# A nanobody against a NERD domain-containing protein

The target is a NERD domain-containing protein from Streptomycetaceae, and the sequence used here may be a single domain of it.

Target sequence: MGESATLERLQTSGYTNITREVRFKNSQGDVFRADFVAQDPSGNWVAVEVKTGRGASLTDNQRLGYAELGHGGAILNTSRLPGLKKGSNVTMKVEVDLWHCPDCGP

Starting nanobody: QVQLQESGGGLVQAGGSLRLSCAASGSILNIYSVGWYRQAPGKQRELVAVIAGEITYAADSVKGRFTISRDNAKNTVYLQMDSLRPEDTAVYYCNAKVFGGGPQSYWGQGTQVTVSS

Co-folded model of the target and the binder:
């Protein structure tokens, strides 16, 4: 439910180049993954983390990775994003979509 | 343009507390994230804590002792430093990241924190 709701929001809000499950490397060399990366209507790349249910939390690896992606940059670990090179240091905003779903768990 | 003004540094005994402030002014609508960094003499600057959107992070060396927070009404980010140790002695810098037409970042001048044993 949460990922499909986010996809619908991105599509109806004018985001383009919506790409699922995009991997990055943090400063410790560990891989972390955004649920989506897409370009907003102004063409800026945005990473989206989807949370469903209460109490879902990021691991320490994800917290570092997302903090760096949004602040100091993280290493892009894919070639699937038009105009961006795998291995480059990229910085982008991180949006968190929290979807309340009594039946989605946890 | 964005200006950052740091405050709250000083001398404190081990076990004590300080609260650093990073106040932003200017074209502040585009500030997405603020990070606190520190640099001790002879060491590389290291990230201490970040607030970026709804995400917060604190480095392992300060986790549980330092808390980053934001007051959007005052356009100020705080670093609450509790249970201070002599190894926390450093110049602390805030850095704001601004998006819109490409990433830009702004640094404060730094504030000295000295923890005596």
């Amino acid at each position: 439910m949460g990922e499909s709701a986010t996809l619908e929001r991105l599509q109806t809000s004018g985001y383009t180049n919506i790409t699922r499950e995009v991997r990055f490397k943090n400063s410790q060399g560990d891989v972390f993954r955004a649920d989506f990366v897409a370009q907003d209507p102004s063409g800026n790349w945005v990473a989206v983390e989807v949370k469903t249910g209460r109490g879902a939390s990021l691991t320490d690896n994800q917290r570092l990775g997302y903090a760096e992606l949004g602040h100091g940059g993280a290493i892009l670990n894919t070639s699937r994003l038009p105009g961006l090179k795998k291995g480059s240091n990229v910085t982008m905003k991180v949006e968190v979509d929290l979807w309340h779903c009594p039946d989605c768990g946890p | 343009q964005v200006q950052l003004q740091e405050s709250g540094g000083g001398l404190v005994q081990a076990g004590g507390s300080l609260r650093l402030s990073c106040a932003a002014s200017g074209s502040i609508l585009n500030i997405y994230s603020v990070g606190w960094y520190r640099q001790a003499p002879g060491k590389q600057r290291e990230l201490v804590a970040v607030i970026a959107g709804e995400i917060t992070y604190a480095a392992d060396s300060v986790k549980g002792r330092f808390t980053i927070s934001r007051d959007n009404a005052k356009n100020t980010v705080y670093l609450q430093m509790d249970s201070l140790r002599p190894e926390d002695t450093a110049v602390y810098y805030c850095n704001a990241k601004v998006f819109g037409g490409g990433p830009q970042s702004y640094w404060g001048q730094g504030t000295q924190v000295t923890v005596s044993s």

Numbering is sequential along each chain and follows no antibody scheme. Nothing here is measured: the structures and the effects on binding are all computational predictions.

The site on the target combines a helical face (D60, R63, L64, Y66, A67, G70), loop residues (L58, H71, G72, T91, M92) and strand residues (N44, K93, V94, V96). In the starting model, binder S33, G35, Y37, V50, N95 and K97 surround target H71. Binder I55 and Y57 lie along the helix, and framework K63 pairs with target D60. Binder Y32 and F99 both rest against target K93.

Each mutant is compared with the parent sequence, meaning the best design up to that point.

## CDR1 and the surroundings of target H71

Y32L/S33D is strongly disfavored by the calculation. In the parent, binder Y32 lies against target G70 and K93 and hydrogen-bonds to the V94 backbone, while binder S33 bonds to target H71 and the G70 backbone. Leucine and aspartate both lack a hydroxyl donor, which may matter, but the mutant has no reliable pose in which to check.

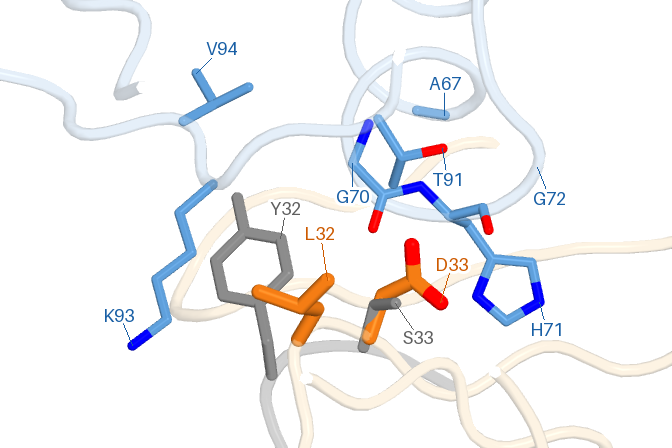
Y32L/S33D is laid onto the parent pose, with old side chains gray, new ones orange, and target residues including G70, H71, K93 and V94 blue. These views use one predicted model apiece and draw its polar contacts as dashes; the text counts only contacts that most of the models share.

Y32F/I55V/N95I also falls far below the parent and cannot be placed with confidence. It removes the hydroxyl of binder Y32, shortens the isoleucine that meets target L58, Y66 and V94, and replaces an amide that hydrogen-bonds to target H71. Lost polar contacts or looser packing could each account for the result.

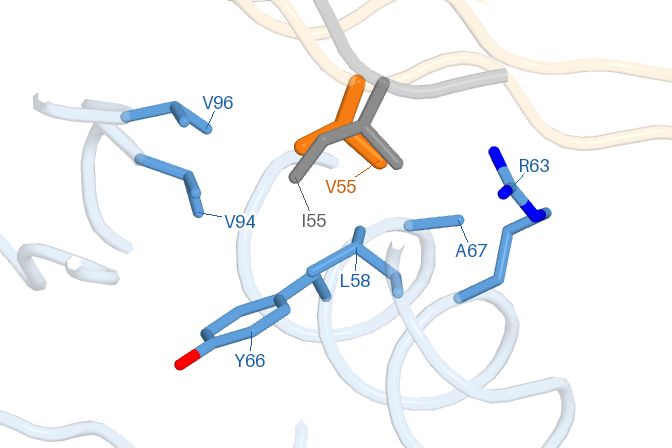
I55V is shown among target L58, Y66 and V94.

Y32N/G53A/K97N is favored and becomes the parent sequence. Binder N32 keeps the bond to the target V94 backbone and trades packing on G70 for packing on V94. The new A53 also reaches target V94, and binder N97 bonds to the backbone of target G70, where lysine used that of H71.

Elsewhere, binder A52 gains contact with target V94 as I55 loses it, binder E54 meets target V96, and the binder G102 backbone bonds to target N44. Shorter side chains may let the loops settle closer, although no single mutation can take the credit.

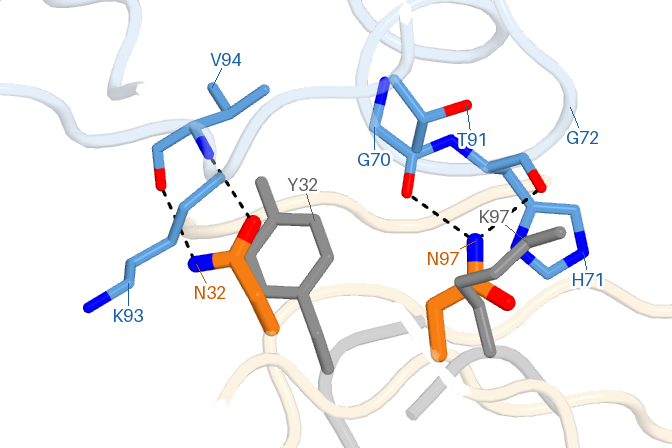
Y32N and K97N appear with target G70, H71, K93 and V94.

With E54G/N97D/G100F, the calculation strongly prefers the parent, and no dependable pose emerges. Glycine removes the side chain lying on target V96, and phenylalanine adds bulk where binder G100 only grazes target N44. Aspartate cannot donate a side-chain hydrogen bond as asparagine does, so it is plausibly a poor partner for the target G70 backbone.

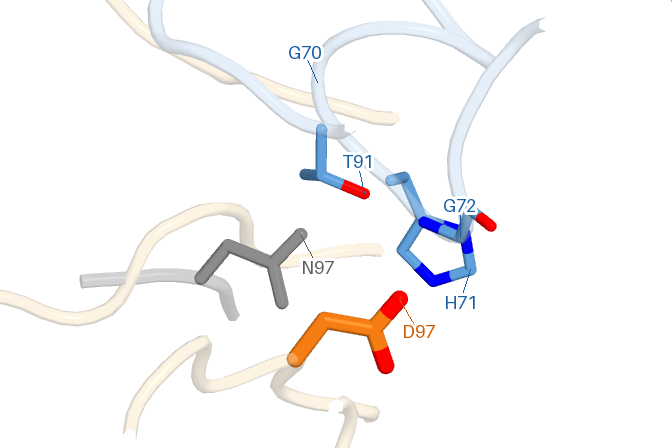
N97D is shown beside target G70, H71 and G72.

## CDR2 between the helix and the strand

A52V/G100L is favored, and both mutations are carried forward. Binder A52 touches only target V94, whereas valine also reaches A67 and G70, spanning strand and helix. Binder L100 merely brushes target N44, as glycine did. The added nonpolar packing at 52 is the likelier explanation, though it is not tested alone. The gain comes despite binder A53 easing away from target V94 and binder K63 losing its salt bridge to target D60.

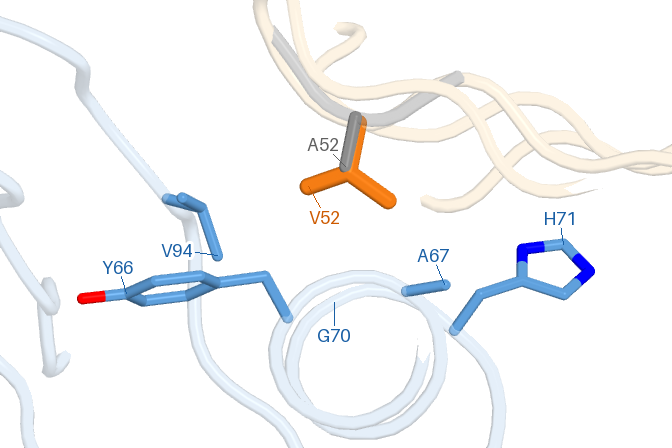
A52V is shown with target A67, G70 and V94.

The calculation heavily disfavors V50N/A53W. Binder V50 sits against target A67 and H71, where an asparagine would probably pay a price for being shielded from water. Binder A53 has only glancing contact with target V94 and V96, but that need not mean there is room for tryptophan. Without a trustworthy pose, both ideas remain inferences.

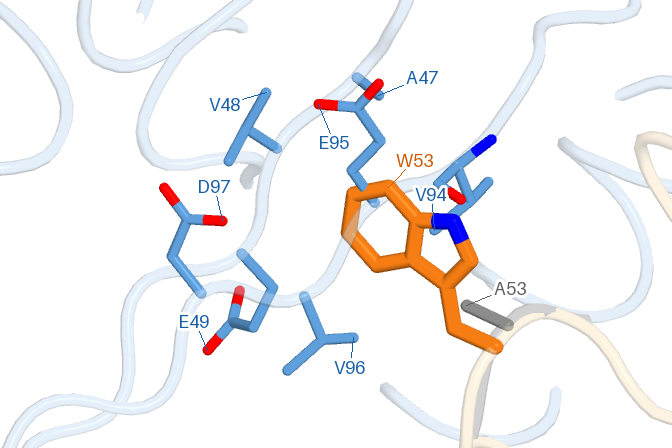
A53W is laid onto the parent pose near target V94, E95 and V96.

V50Q/A53F/T56I is strongly disfavored too, and its placement is uncertain. It again puts an amide at 50 and an aromatic ring at 53, while removing the hydroxyl of binder T56, a residue in slight contact with target R63. The repeated pattern casts suspicion on the first two mutations without separating them.

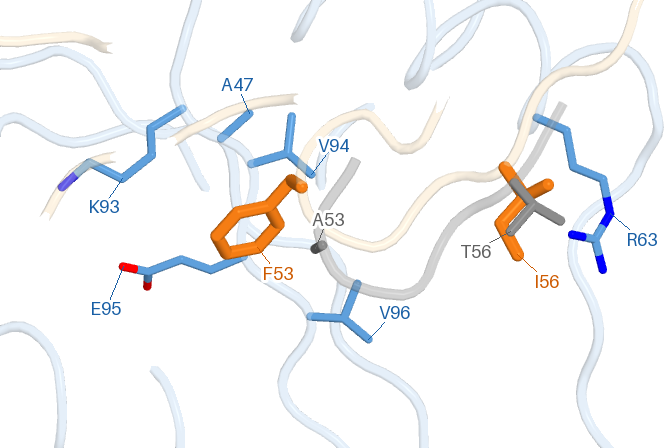
A53F and T56I are laid onto the parent pose with target R63, V94 and V96.

G35P/A53E/G102A is disfavored, even though binder P35 packs against target H71, binder E53 meets target V94 and E95, and the salt bridge to target D60 returns. Against this, binder A102 loses the backbone bond to target N44. Target H71 loses its bond to binder S33 and its packing with V50, and binder V52 leaves target G70. The new contacts seem to displace more useful ones.

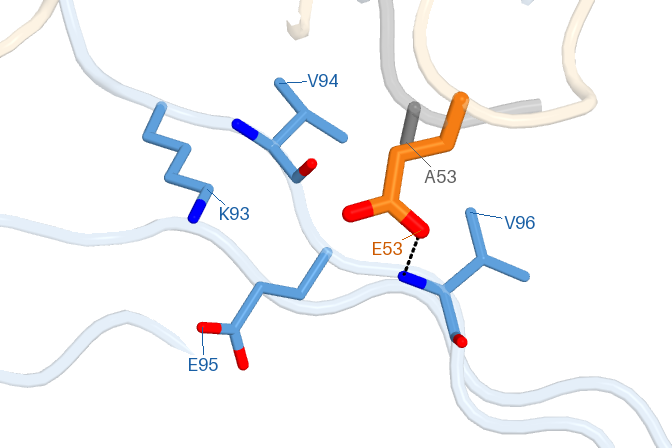
A53E appears alongside target K93, V94, E95 and V96.

## CDR3 against target N44 and T91 to K93

For A53D/E54G/F99E, the predicted loss is large. In the parent, binder F99 lies across target N44, T91, M92 and K93, and its backbone bonds to N44. One might expect glutamate to pair with target K93, but no convincing pose appears. Exchanging a broad ring for a charge may be costly, as may the accompanying changes beside target V96.

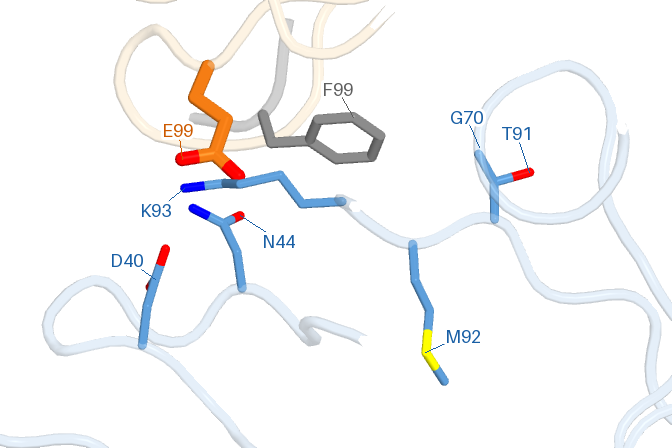
F99E is laid onto the parent pose near target N44, T91, M92 and K93.

F99K/G102L is disfavored by the calculation. Neither new residue holds a steady contact, and the backbone bonds from binder 99, 101 and 102 to target N44 disappear. Binder N32 gains a bond to the target G70 backbone, evidently without compensating. Lysine may be unwelcome beside target K93, and leucine may restrict a loop shape that glycine allows.

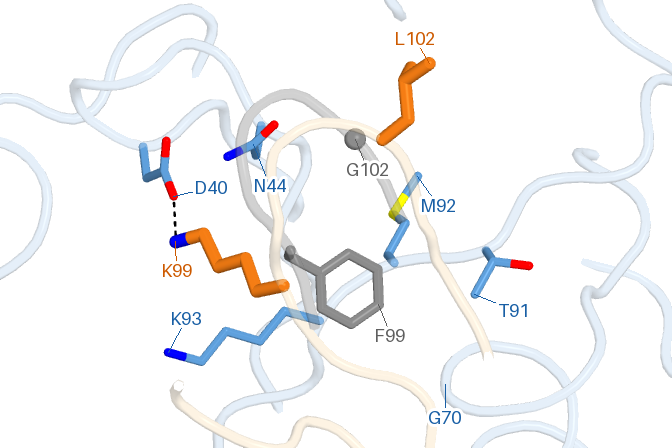
F99K and G102L are shown with target N44, T91, M92 and K93.

N95P/F99M likewise loses to the parent. Proline gives up the hydrogen bond from binder N95 to target H71 and scarcely reaches that ring. Methionine is nonpolar, yet of the phenylalanine's partners it retains only target K93. The CDR3 backbone also lets go of target N44, and binder P103 leaves target T91. Regaining the salt bridge to target D60 does not rescue the mutant.

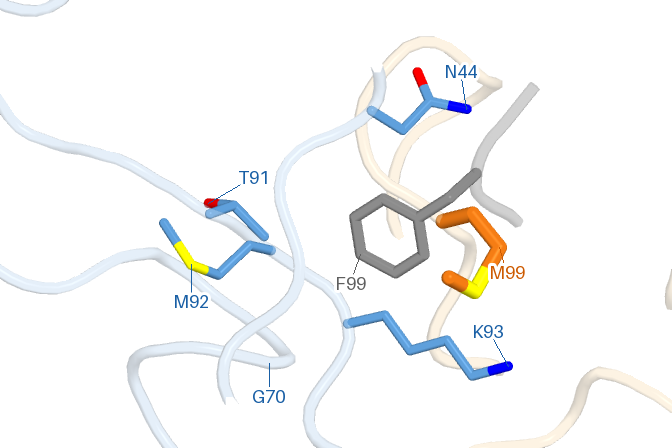
F99M is shown near target T91, M92 and K93.

G35T/F99W is disfavored, for reasons the contacts only partly explain. Binder T35 adds a hydrogen bond to target H71, the tryptophan still covers target T91, M92 and K93, and polar contacts form with target R63 and D60. However, position 99 loses target N44, and binder N32, V50 and Y57 lose packing on target K93, H71 and A67, respectively. The larger residues may shift the whole binding face.

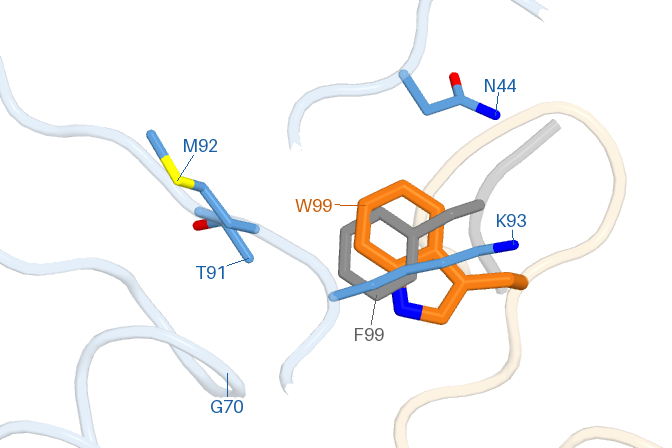
F99W appears with target N44, T91, M92 and K93.

## Target G70 and the edges of the site

S33T/L100Q makes no appreciable difference to the calculation, so the parent sequence stays. Threonine packs against target G70 and H71 where serine hydrogen-bonded to them, and glutamine at 100 remains as marginal to target N44 as leucine. Binder N97 gains a bond to the target H71 backbone and binder F99 reaches target G70, perhaps balancing the loss.

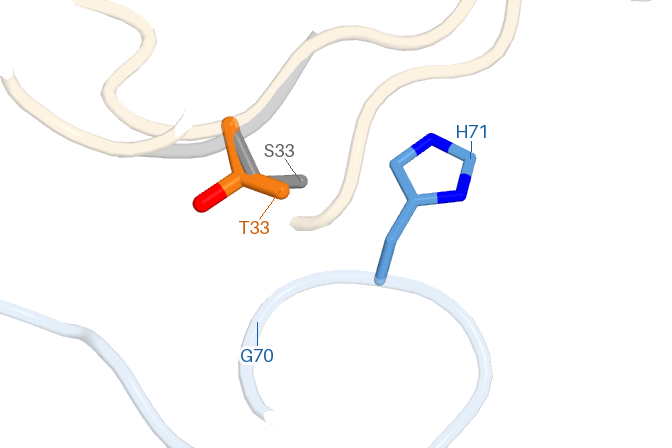
S33T is shown against target G70 and H71.

S33R/A53T is strongly disfavored and yields no reliable pose. Binder S33 fits closely against target G70 and H71, where a long, charged arginine is probably hard to accommodate. The branched threonine near target V94 and V96 could also contribute.

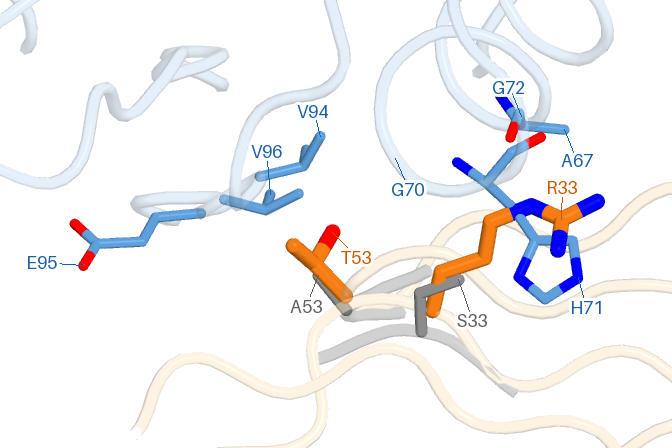
S33R and A53T are laid onto the parent pose with target G70, H71, V94 and V96.

T56E/F99Q comes out behind the parent. Binder E56 bonds to target R63 through its backbone, without forming the salt bridge its charge might suggest. Binder Q99 has no steady contact, and binder G101 loses its bond to target N44. New bonds from binder N32 to the target G70 and M92 backbones apparently cannot make up for the missing aromatic packing.

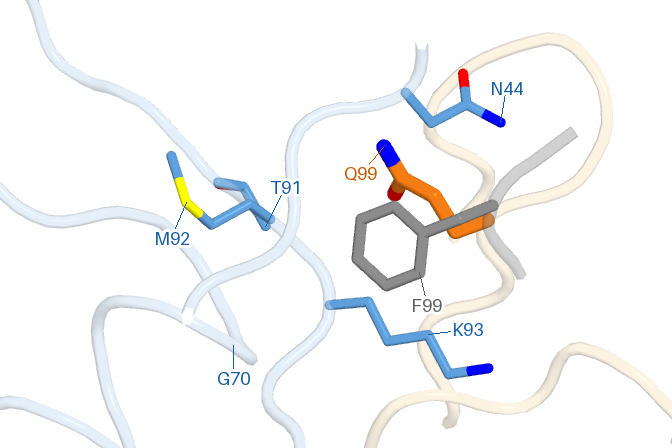
F99Q is shown near target N44, T91, M92 and K93.

## The loops around target T91, V94 and V96

E54T/P103L is favored by the calculation and becomes the parent sequence. Binder T54 touches target V96 more lightly than glutamate did, and binder L103 rests on target T91 as proline did. The salt bridge from binder K63 to target D60 returns, while binder G101 loses its bond to target N44. These contacts do not clearly explain the gain, since the same salt bridge appears in disfavored mutants.

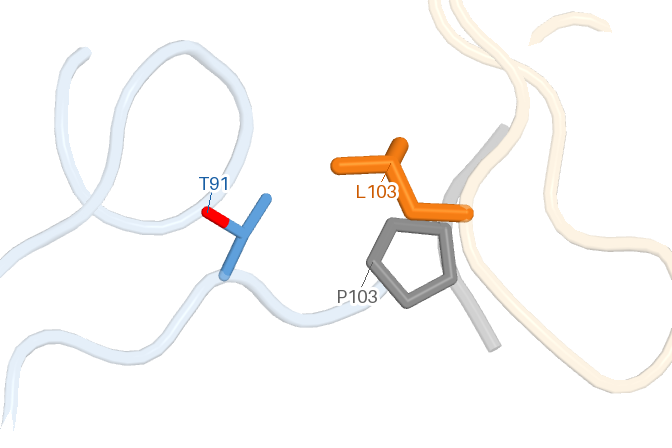
P103L is shown beside target T91.

V52A/A53G, which restores the starting residues at both positions, is disfavored. Alanine at 52 keeps target V94 but gives up A67 and G70, glycine at 53 only grazes target V94, and binder S33 stops packing on target H71. This mirrors the earlier gain with valine and supports the inference that filling the space between helix and strand helps.

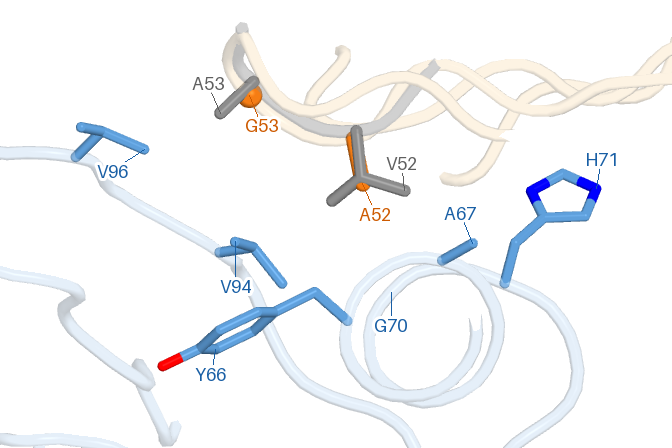
V52A and A53G appear with target A67, G70, V94 and V96.

N32K/T56F/L103P is disfavored by a wide margin, with no pose that can be trusted. Lysine replaces the amide residue that bonds to the target V94 backbone and brings a positive charge near target K93. Phenylalanine adds bulk near target R63, and proline undoes part of the preceding gain. Any of these could be responsible.

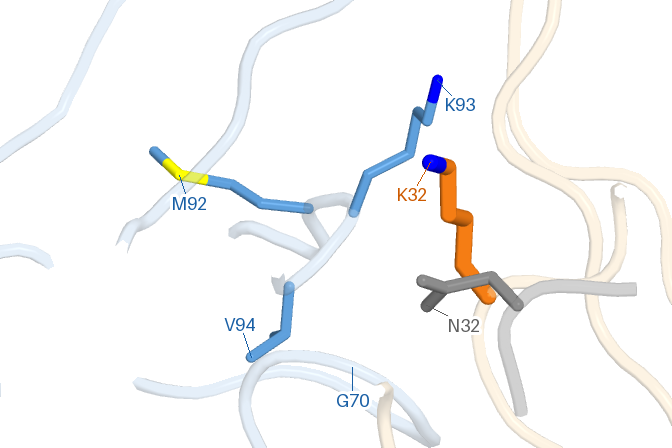
N32K is laid onto the parent pose near target G70, M92, K93 and V94.

## The interface as a whole

The best design carries Y32N/A52V/G53A/E54T/K97N/G100L/P103L. The calculation strongly favors it over the starting nanobody, and its interface is predicted with moderate confidence.

Final nanobody: QVQLQESGGGLVQAGGSLRLSCAASGSILNINSVGWYRQAPGKQRELVAVIVATITYAADSVKGRFTISRDNAKNTVYLQMDSLRPEDTAVYYCNANVFLGGLQSYWGQGTQVTVSS

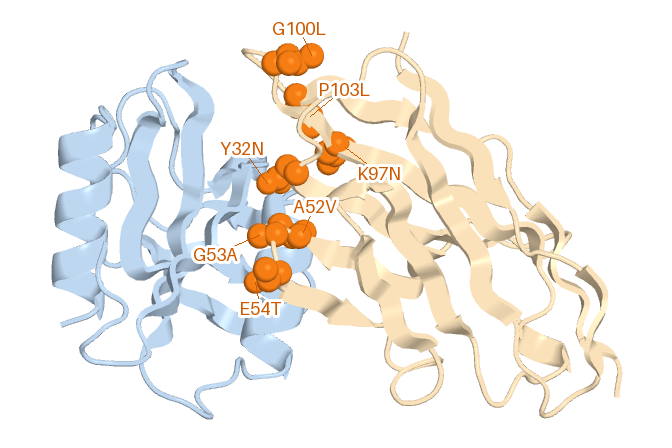
The final complex shows the target in pale blue and the binder in pale orange, with side chains that differ from the start as orange spheres.

The predictions favor a binder that surrounds target H71 with neutral hydrogen-bonding groups, here S33, Y37, N95 and N97, backed by nonpolar V50. Threonine appears tolerable at binder position 33. Along the target helix and neighboring strand, they favor nonpolar packing from binder V52, I55 and Y57, a small alanine at 53, and a compact N32 bonded to the target V94 backbone. Over target T91, M92 and K93 they favor phenylalanine at binder position 99, with L103 alongside. The salt bridge to target D60 comes and goes and looks secondary.

The predictions argue against charges at binder positions 32 and 33, amides at 50, large or acidic residues at 53, loss of the hydrogen bond at 95, and each replacement tried for F99. Because all of these come with other mutations, they are tendencies rather than isolated effects. Extra contacts alone are not enough: the favored designs keep the polar setting of target H71 and the phenylalanine while adjusting the fit around them.